# An antibody Fv against a YrhA family protein

The target was a YrhA family protein from Gammaproteobacteria, or possibly one domain of it. Its binding site combined helices, strands and loops, and the binder was an antibody Fv. Every gain, loss or tie described here is a computational estimate, as is every structure, and nothing was measured.

Target sequence: MINDLIGKIRVTANRWGEVLEPEASKVELQGFTEKFKTKFGLEVPIQYEIFLKLVNGLEFNGLIIYGTKNSDNDPDASMLDIFEMNKIFNDSLMFNRLNVIAIGEDSSGLITYDKDTKKFQYRDRIGLDRVEQFSSFDEMLSVEIEKVI

Starting Fv: VH: DVQLQESGPSLVKPSQTLSLTCSVTGDSVTSGFWSWIRKFPGNRLEYMGYVDKDGDTYYNPSLKSRISITRDTSKNQYYLDLNSVTTEDTATYYCANKYFAYWGQGTLVTVSA VL: DIVLTQSPATLSVTPGNSVSLSCRASQSRSIVMHWYQQKSHESPRLLIKYTDERLSGIPSRFRGRGRGTRFRLSINSVETEDFGMYFCQQIFLDYYTFGGGTKLEIK

In silico complex, binder last:
Amino acid sequence: MINDLIGKIRVTANRWGEVLEPEASKVELQGFTEKFKTKFGLEVPIQYEIFLKLVNGLEFNGLIIYGTKNSDNDPDASMLDIFEMNKIFNDSLMFNRLNVIAIGEDSSGLITYDKDTKKFQYRDRIGLDRVEQFSSFDEMLSVEIEKVI
Amino acid sequence: DVQLQESGPSLVKPSQTLSLTCSVTGDSVTSGFWSWIRKFPGNRLEYMGYVDKDGDTYYNPSLKSRISITRDTSKNQYYLDLNSVTTEDTATYYCANKYFAYWGQGTLVTVSA
Amino acid sequence: DIVLTQSPATLSVTPGNSVSLSCRASQSRSIVMHWYQQKSHESPRLLIKYTDERLSGIPSRFRGRGRGTRFRLSINSVETEDFGMYFCQQIFLDYYTFGGGTKLEIK
């Protein structure tokens, strides 16, 4: 399912002359899973790890899913990794109170992983109210990709 | 249909506390969060802070030692208190809803001896 | 803190011509941009939310776009009622910084 959706995005991006991020390497993933556990106190969600093995972060039509490292593809709009983005978001009291990990975003909302329930959530960018909740990364990603293709 | 209306004194002396009321109709102050913004002479806008649905607040760091935003859910109002004002606090003060789609008319407060 | 720089400070235009107003952020930090019109003696009027989403009732001649540090408001075929001040506002969770404004005036 996610393979097919990423494949569709890759075809569309290539027609526009754009290339998605490559997959994360084994070495990158090994370091990432250790850092993720150290920084967040949780194991990497398995489906998010599988996603990173297909594309190490995604930016497509305003949908952003963070990866293991910063992207250097566009100096004006560099995509920051999940650790740097969460450091930035934790400066906000509104975000800091929620006990979540930011996984991605679009123009109107944030995608968060709840550290208590282990569920994924779409939250309004203003106020961070939960608009939608998902049982899995793949369910979340399917819904979010459909909004932008 | 949401409406906001600012009220309070138009003149405040230096070192006093500036106190304003925002009256809300068409929505509850317990729904979302409710903001104060001010516009200085010279057309500069400054976001001051909010009170949220749970009564928690955010304040612009530049104002944090002087500002207080509170609410009265029974009157459906929220309030701005700005302590120790100077002439630099002369501005038009606005209240606005969570999404900034509805603003009050604004009230000019002059700080002058 | 993120500083927003709006340019030009003043833009003179003959009605019927098109204009583009610029808003630059000092950092690229997951920013989306609101745009406001403010006429003399009126409250700010939200035109565009989340960078490119027009509010209901806003004419289609207004268009927002941008990402990263560069954001623009375009007005195609300016009409006489469009003259006034225009402000950008960054939206980053609970940080809501405004730009210094662009005055749109008749040439």

Residues are numbered sequentially along each chain, without an antibody numbering scheme. On the target, the site included a largely hydrophobic stretch around Ile88, Phe89 and Met94, the nearby Arg97, a polar patch from Glu105 to Ser108, and the segment from Asp124 to Asp129. Each step altered the parent, meaning the best design up to that point.

## CDR-L3, CDR-H2 and CDR-L2

Step 1, light-chain Tyr96His, gave a poorer predicted binder. The tyrosine had only grazed target Met94 and Ile126, and histidine made no consistent contact. Elsewhere, heavy-chain Lys98 came off target Ile126, while heavy-chain Tyr99 and light-chain Tyr50 lost their hydrogen bonds to target Asp124. The tyrosine may therefore have supported neighbouring binding residues.

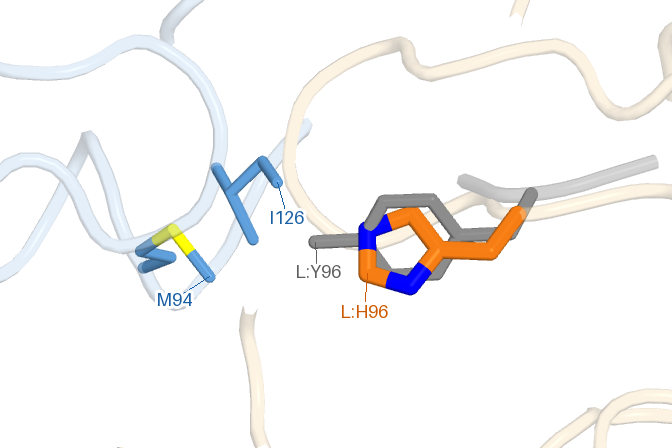
Light-chain Tyr96His near target Met94 and Ile126, with the old side chain gray, the new one orange and target residues blue. Each close-up shows one of several predicted models, with close polar atoms joined by dashes; the description keeps to bonds found in a majority of the models.

In step 2, heavy-chain Thr57Trp left the modelled interaction about as strong as before. Both side chains merely brushed target Arg97, so the large indole apparently found no surface to cover from this part of CDR-H2.

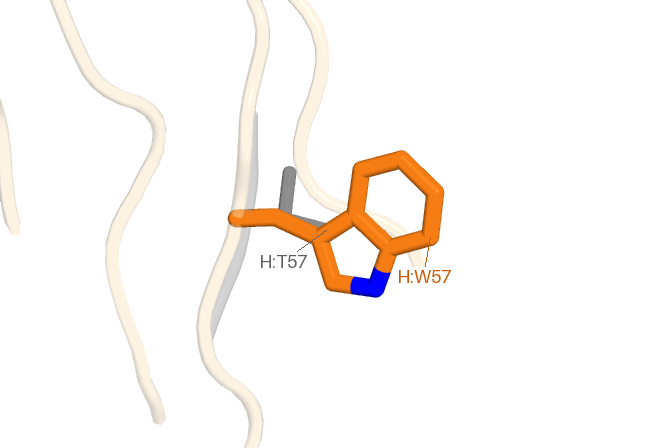
Heavy-chain Thr57Trp, with no target residue near enough to be drawn.

Light-chain Tyr50Ser, in step 3, was far inferior by the score. This CDR-L2 tyrosine had lain against target Ser107, Ser108, Arg125 and Ile126 and hydrogen-bonded to Asp124. Serine kept only a faint contact with Ser107, and CDR-H3 lost contacts with target Asp124 and Ile126 too. Serine has a hydroxyl, but presumably lacked the reach to place it and the ring to fill the space.

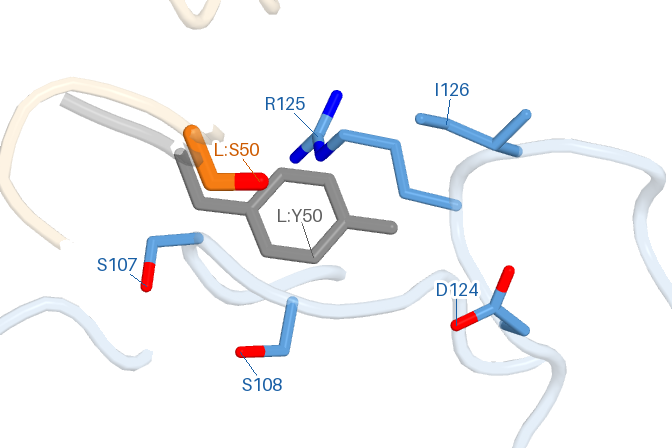
Light-chain Tyr50Ser beside target Ser107, Ser108, Asp124, Arg125 and Ile126.

Step 4 introduced light-chain Leu93Tyr, and the modelled interaction got weaker. Leucine had rested on target Phe89, Ser92 and Leu128. Tyrosine gave up Ser92 but reached Met94, Leu110 and Arg125, and neighbouring CDR-L3 residues gained hydrogen bonds to the target backbone. However, both hydrogen bonds to target Asp124 disappeared, as did the packing of heavy-chain Phe100 on target Ile126. The rigid ring may have won local contacts at the expense of the wider fit.

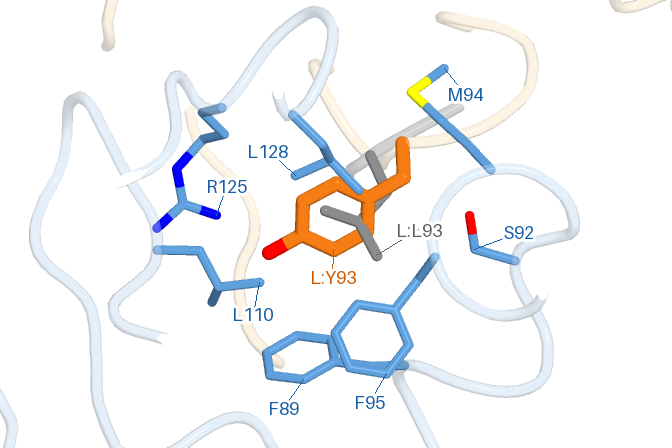
Light-chain Leu93Tyr among target Phe89, Ser92, Met94, Phe95, Leu110, Arg125 and Leu128.

With light-chain Tyr50Asn in step 5, the design was less likely to bind, by the model. Asparagine only skimmed target Ser107, Ser108 and Arg125 and did not replace the bond to Asp124. CDR-H3 again lost contacts, although light-chain Glu53 gained a hydrogen bond to target Ser108. As with serine, a short polar group seemed unable to stand in for the ring.

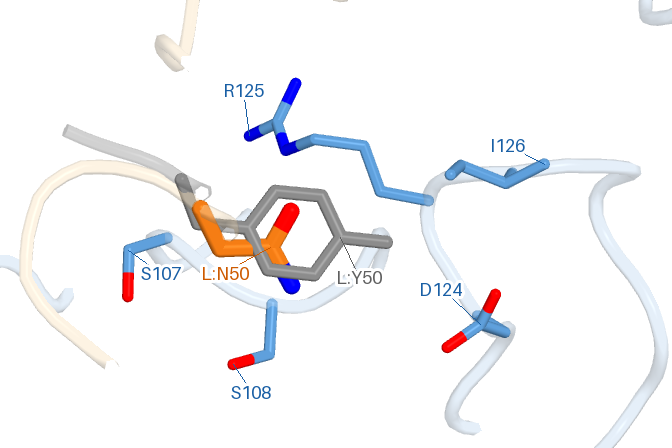
Light-chain Tyr50Asn facing target Ser107, Ser108, Asp124, Arg125 and Ile126.

Step 6 combined light-chain Tyr50Ser/Asp94His and produced a much poorer predicted binder. In the parent, light-chain Asp94 had hydrogen-bonded to target Ser92 and packed against Ser92 and Met94. The variant could not be placed reliably on the target, so its contacts were unknown. Tyr50Ser had been very costly alone, and the histidine's own effect remained unclear.

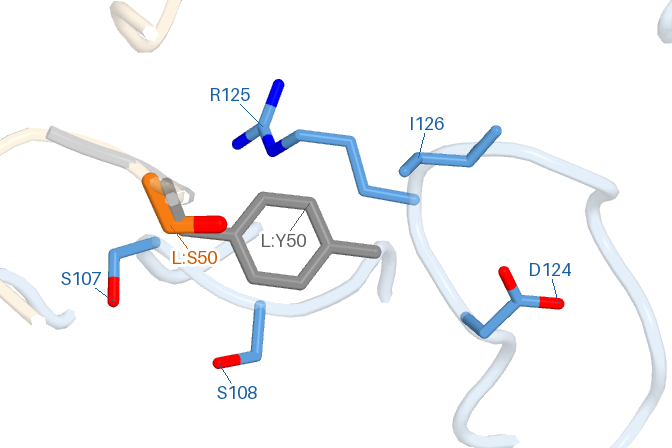
Light-chain Tyr50Ser, one replacement of the pair, with target Ser107, Ser108, Asp124, Arg125 and Ile126.

## The Arg97 edge and the light-chain loops

Step 7, heavy-chain Asp56Tyr, was expected to enhance affinity and became the new parent. Aspartate had packed against target Arg97 and formed a salt bridge with it, whereas tyrosine kept only the packing. Light-chain Tyr95 also lost its hydrogen bond to the backbone of target Asp91. These losses did not explain the gain. Possibly a neutral residue suited this spot, since heavy-chain Asp52 already offered the arginine a negative charge.

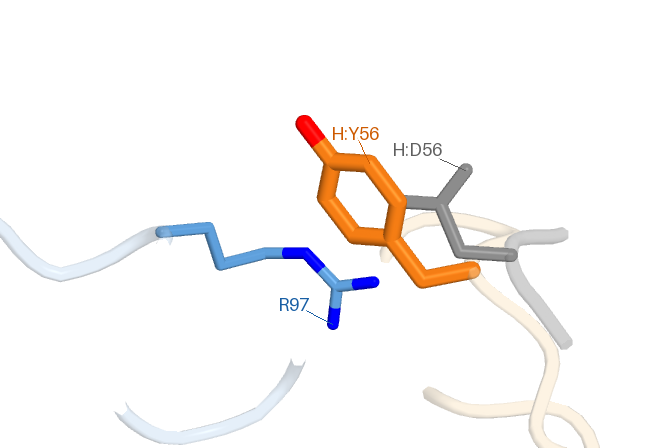
Heavy-chain Asp56Tyr next to target Arg97.

Light-chain Leu93Ala, in step 8, was inferior by the score. Leucine's packing on target Phe89, Ser92 and Leu128 gave way to glancing contacts with Ser92, Met94 and Arg125, and heavy-chain Tyr99 came away from target Asp124. A methyl group probably left this hydrophobic recess underfilled, where tyrosine may have been too bulky.

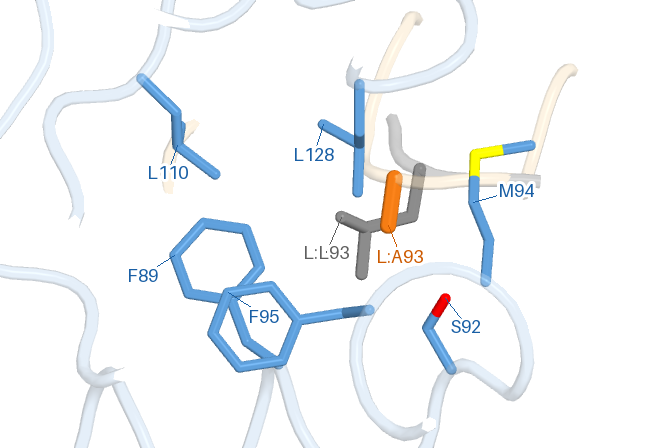
Light-chain Leu93Ala among target Phe89, Ser92, Met94, Phe95, Leu110 and Leu128.

In step 9, light-chain Ser30Lys made the modelled interaction much weaker. This CDR-L1 serine had packed on target Phe89 and hydrogen-bonded to Glu105 and Arg125, with its backbone also bonding to Arg125. Lysine lost those bonds, instead lying against Ser78 and Glu105 and bonding to the Ser78 backbone. New CDR-L3 contacts did not compensate. The long side chain apparently could not occupy the serine's snug polar niche.

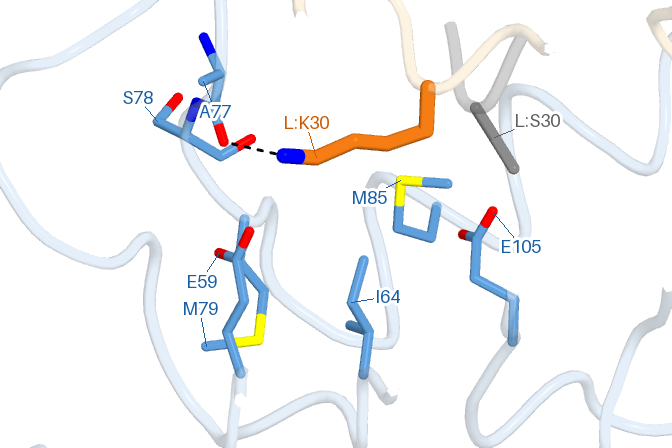
Light-chain Ser30Lys with target Glu59, Ile64, Ala77, Ser78, Met79, Met85 and Glu105.

Step 10, light-chain Tyr96Thr, was expected to reduce affinity. The tyrosine's marginal contacts with target Met94, Ile126 and Gly127 vanished. Despite some gains elsewhere, heavy-chain Lys98 and Phe100 left target Ile126, and light-chain Ser30 lost a hydrogen bond to target Arg125. Together with the histidine result, this suggested an indirect, structural role for the tyrosine.

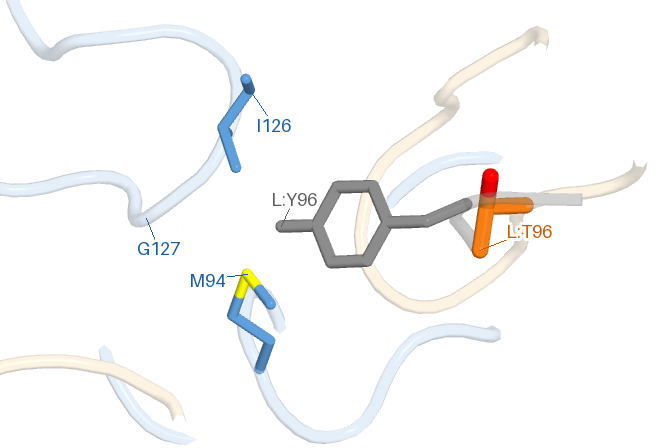
Light-chain Tyr96Thr near target Met94, Ile126 and Gly127.

Light-chain Glu53Thr/Tyr95His, in step 11, was about level by the score, and the parent was kept. The glutamate had lightly touched target Ser107 and Ser108, and the tyrosine target Asp91. Neither new residue made a lasting contact, and heavy-chain Tyr99 lost its hold on target Asp124. Both positions looked peripheral, although they were tested only together.

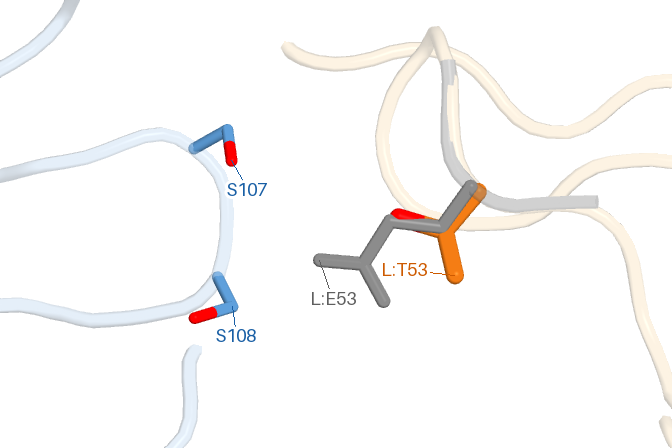
Light-chain Glu53Thr, one replacement of the pair, near target Ser107 and Ser108.

## CDR-H1 and CDR-L1

Step 12, heavy-chain Phe33Leu, gave a better predicted binder, which took over as the parent. Phenylalanine had packed on target Ile126 and Gly127, while leucine only grazed these and Met94. A smaller hydrophobic side chain might have eased crowding beside the target loop, but the contacts themselves did not account for the improvement.

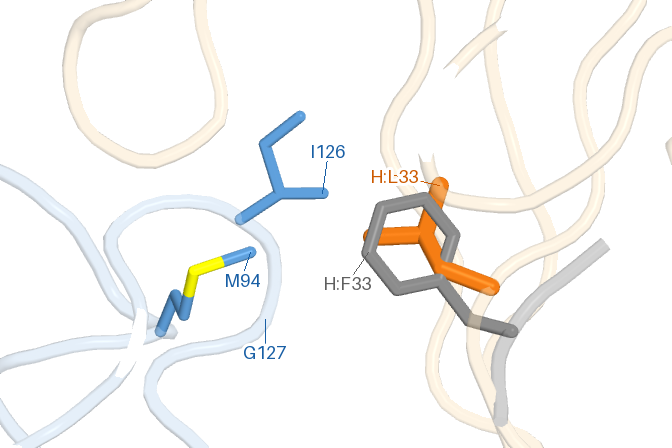
Heavy-chain Phe33Leu beside target Met94, Ile126 and Gly127.

In step 13, light-chain Ser30Gln made the design less likely to bind, by the model. Glutamine packed on target Ile64 and Glu105 and, like lysine, bonded to the Ser78 backbone. It gave up the serine's contact with target Phe89 and its hydrogen bonds to Glu105 and Arg125. Since a neutral side chain also fared worse, length seemed to matter, and not just charge.

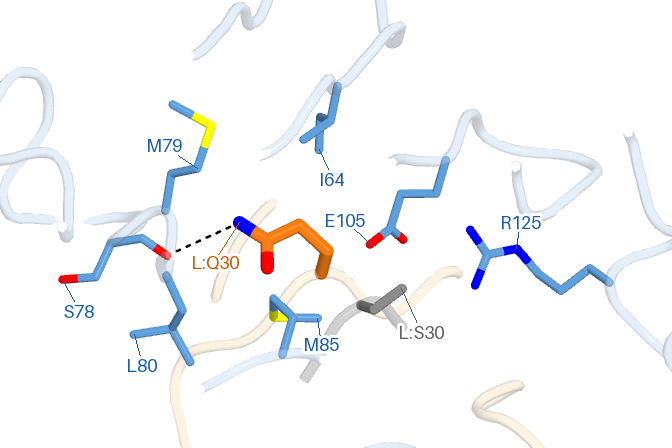
Light-chain Ser30Gln with target Ile64, Ser78, Met79, Leu80, Met85, Glu105 and Arg125.

Light-chain Val32Tyr, in step 14, was expected to leave affinity essentially unchanged and was not carried forward. Tyrosine preserved valine's packing on target Ser107 and Arg125 and added a hydrogen bond to Glu105, with further packing appearing elsewhere. Meanwhile, light-chain Ser30 lost its backbone bond to target Arg125, and light-chain Tyr50 its bond to target Asp124. Gains and losses plausibly cancelled.

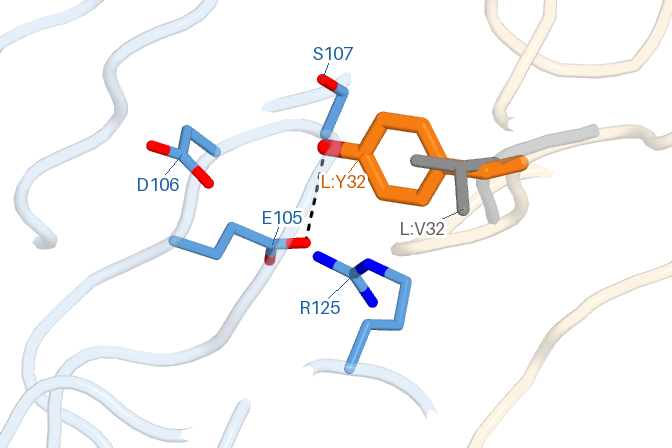
Light-chain Val32Tyr facing target Glu105, Asp106, Ser107 and Arg125.

## Around target Arg97, Ser107 and Phe89

Step 15, heavy-chain Tyr56Asn, gave a comparable predicted binder, so tyrosine stayed. Asparagine also packed on target Arg97, although heavy-chain Asp52 lost its salt bridge to that residue. The ring thus seemed dispensable, and the earlier gain at this position may have come more from removing the aspartate's charge.

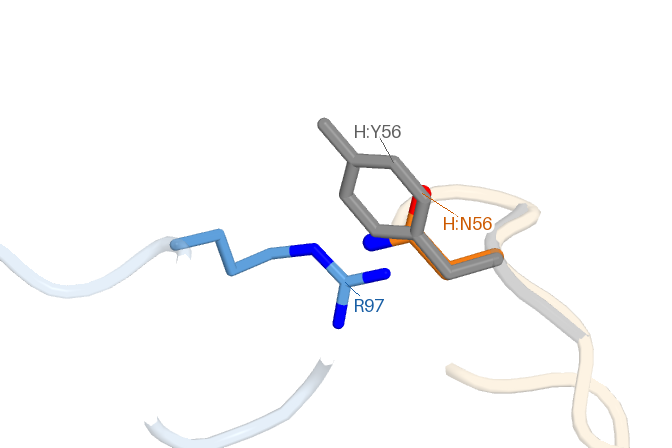
Heavy-chain Tyr56Asn next to target Arg97.

With light-chain Val32Ile in step 16, the modelled interaction got weaker. Isoleucine packed on target Ser107 and Arg125 just as valine had, so the contacts offered no explanation. Size alone was an unlikely cause, because the larger tyrosine had been tolerated.

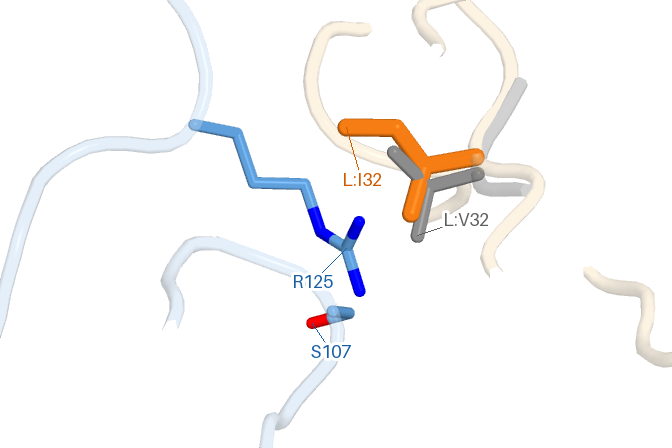
Light-chain Val32Ile against target Ser107 and Arg125.

Step 17, light-chain Leu93Met/Asp94Glu, was superior by the score and became the parent. Methionine kept leucine's contacts with target Phe89 and Ser92 and extended to Phe95. Glutamate kept aspartate's hydrogen bond to target Ser92 and its packing on Met94, while adding packing on Ser92 and a bond to the backbone of target Leu93. Flexible methionine may have filled the recess better than alanine or tyrosine, and glutamate offered extra reach, but neither was tested alone.

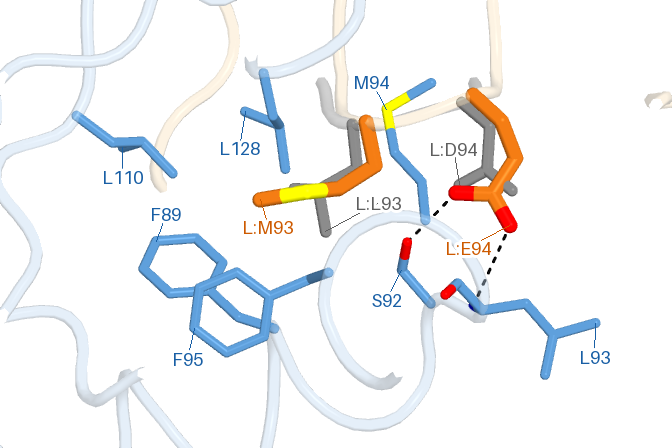
Light-chain Leu93Met/Asp94Glu with target Phe89, Ser92, Leu93, Met94, Phe95, Leu110 and Leu128.

## The whole interface

The best design overall carried heavy-chain Phe33Leu/Asp56Tyr and light-chain Leu93Met/Asp94Glu. It was a far better predicted binder than the starting Fv, and its interface was modelled with confidence.

Final Fv: VH: DVQLQESGPSLVKPSQTLSLTCSVTGDSVTSGLWSWIRKFPGNRLEYMGYVDKDGYTYYNPSLKSRISITRDTSKNQYYLDLNSVTTEDTATYYCANKYFAYWGQGTLVTVSA VL: DIVLTQSPATLSVTPGNSVSLSCRASQSRSIVMHWYQQKSHESPRLLIKYTDERLSGIPSRFRGRGRGTRFRLSINSVETEDFGMYFCQQIFMEYYTFGGGTKLEIK

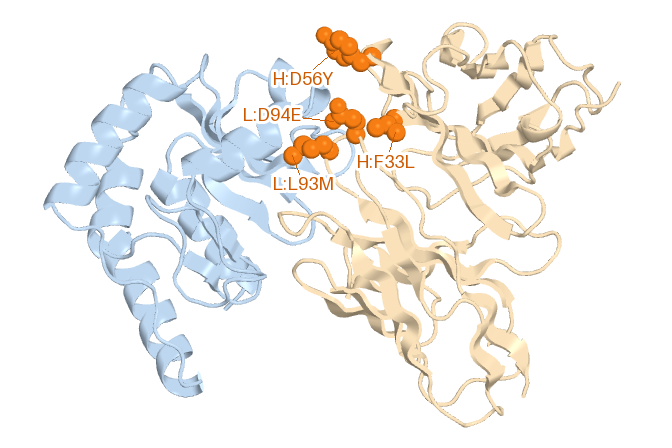
The final complex, with the target pale blue, the binder pale orange and side chains that differ from the start shown as orange spheres.

The predictions favored a firm hold on the target segment from Asp124 to Asp129. This came from light-chain Tyr50, with its ring and far-reaching hydroxyl, and from heavy-chain Lys98, Tyr99 and Phe100, apparently supported by light-chain Tyr96. Small, polar light-chain Ser30 suited target Glu105 and Arg125, with valine or tyrosine acceptable at light-chain position 32. Light-chain Arg67 formed salt bridges with target Glu59 and Asp74, but was never varied.

Near target Phe89 and Phe95, the model preferred a medium-sized, flexible hydrophobic residue at light-chain position 93, with methionine doing best when paired with glutamate at 94. On the heavy chain, it favored leucine over phenylalanine at 33 and a neutral residue at 56, facing target Arg97.

The replacements to avoid, by these predictions, were all in the light chain: smaller side chains at 50 or 96, long ones at 30, isoleucine at 32, and alanine or tyrosine at 93. New contacts were generally not worth having if they disturbed the hold on target Asp124, Arg125 and Ile126.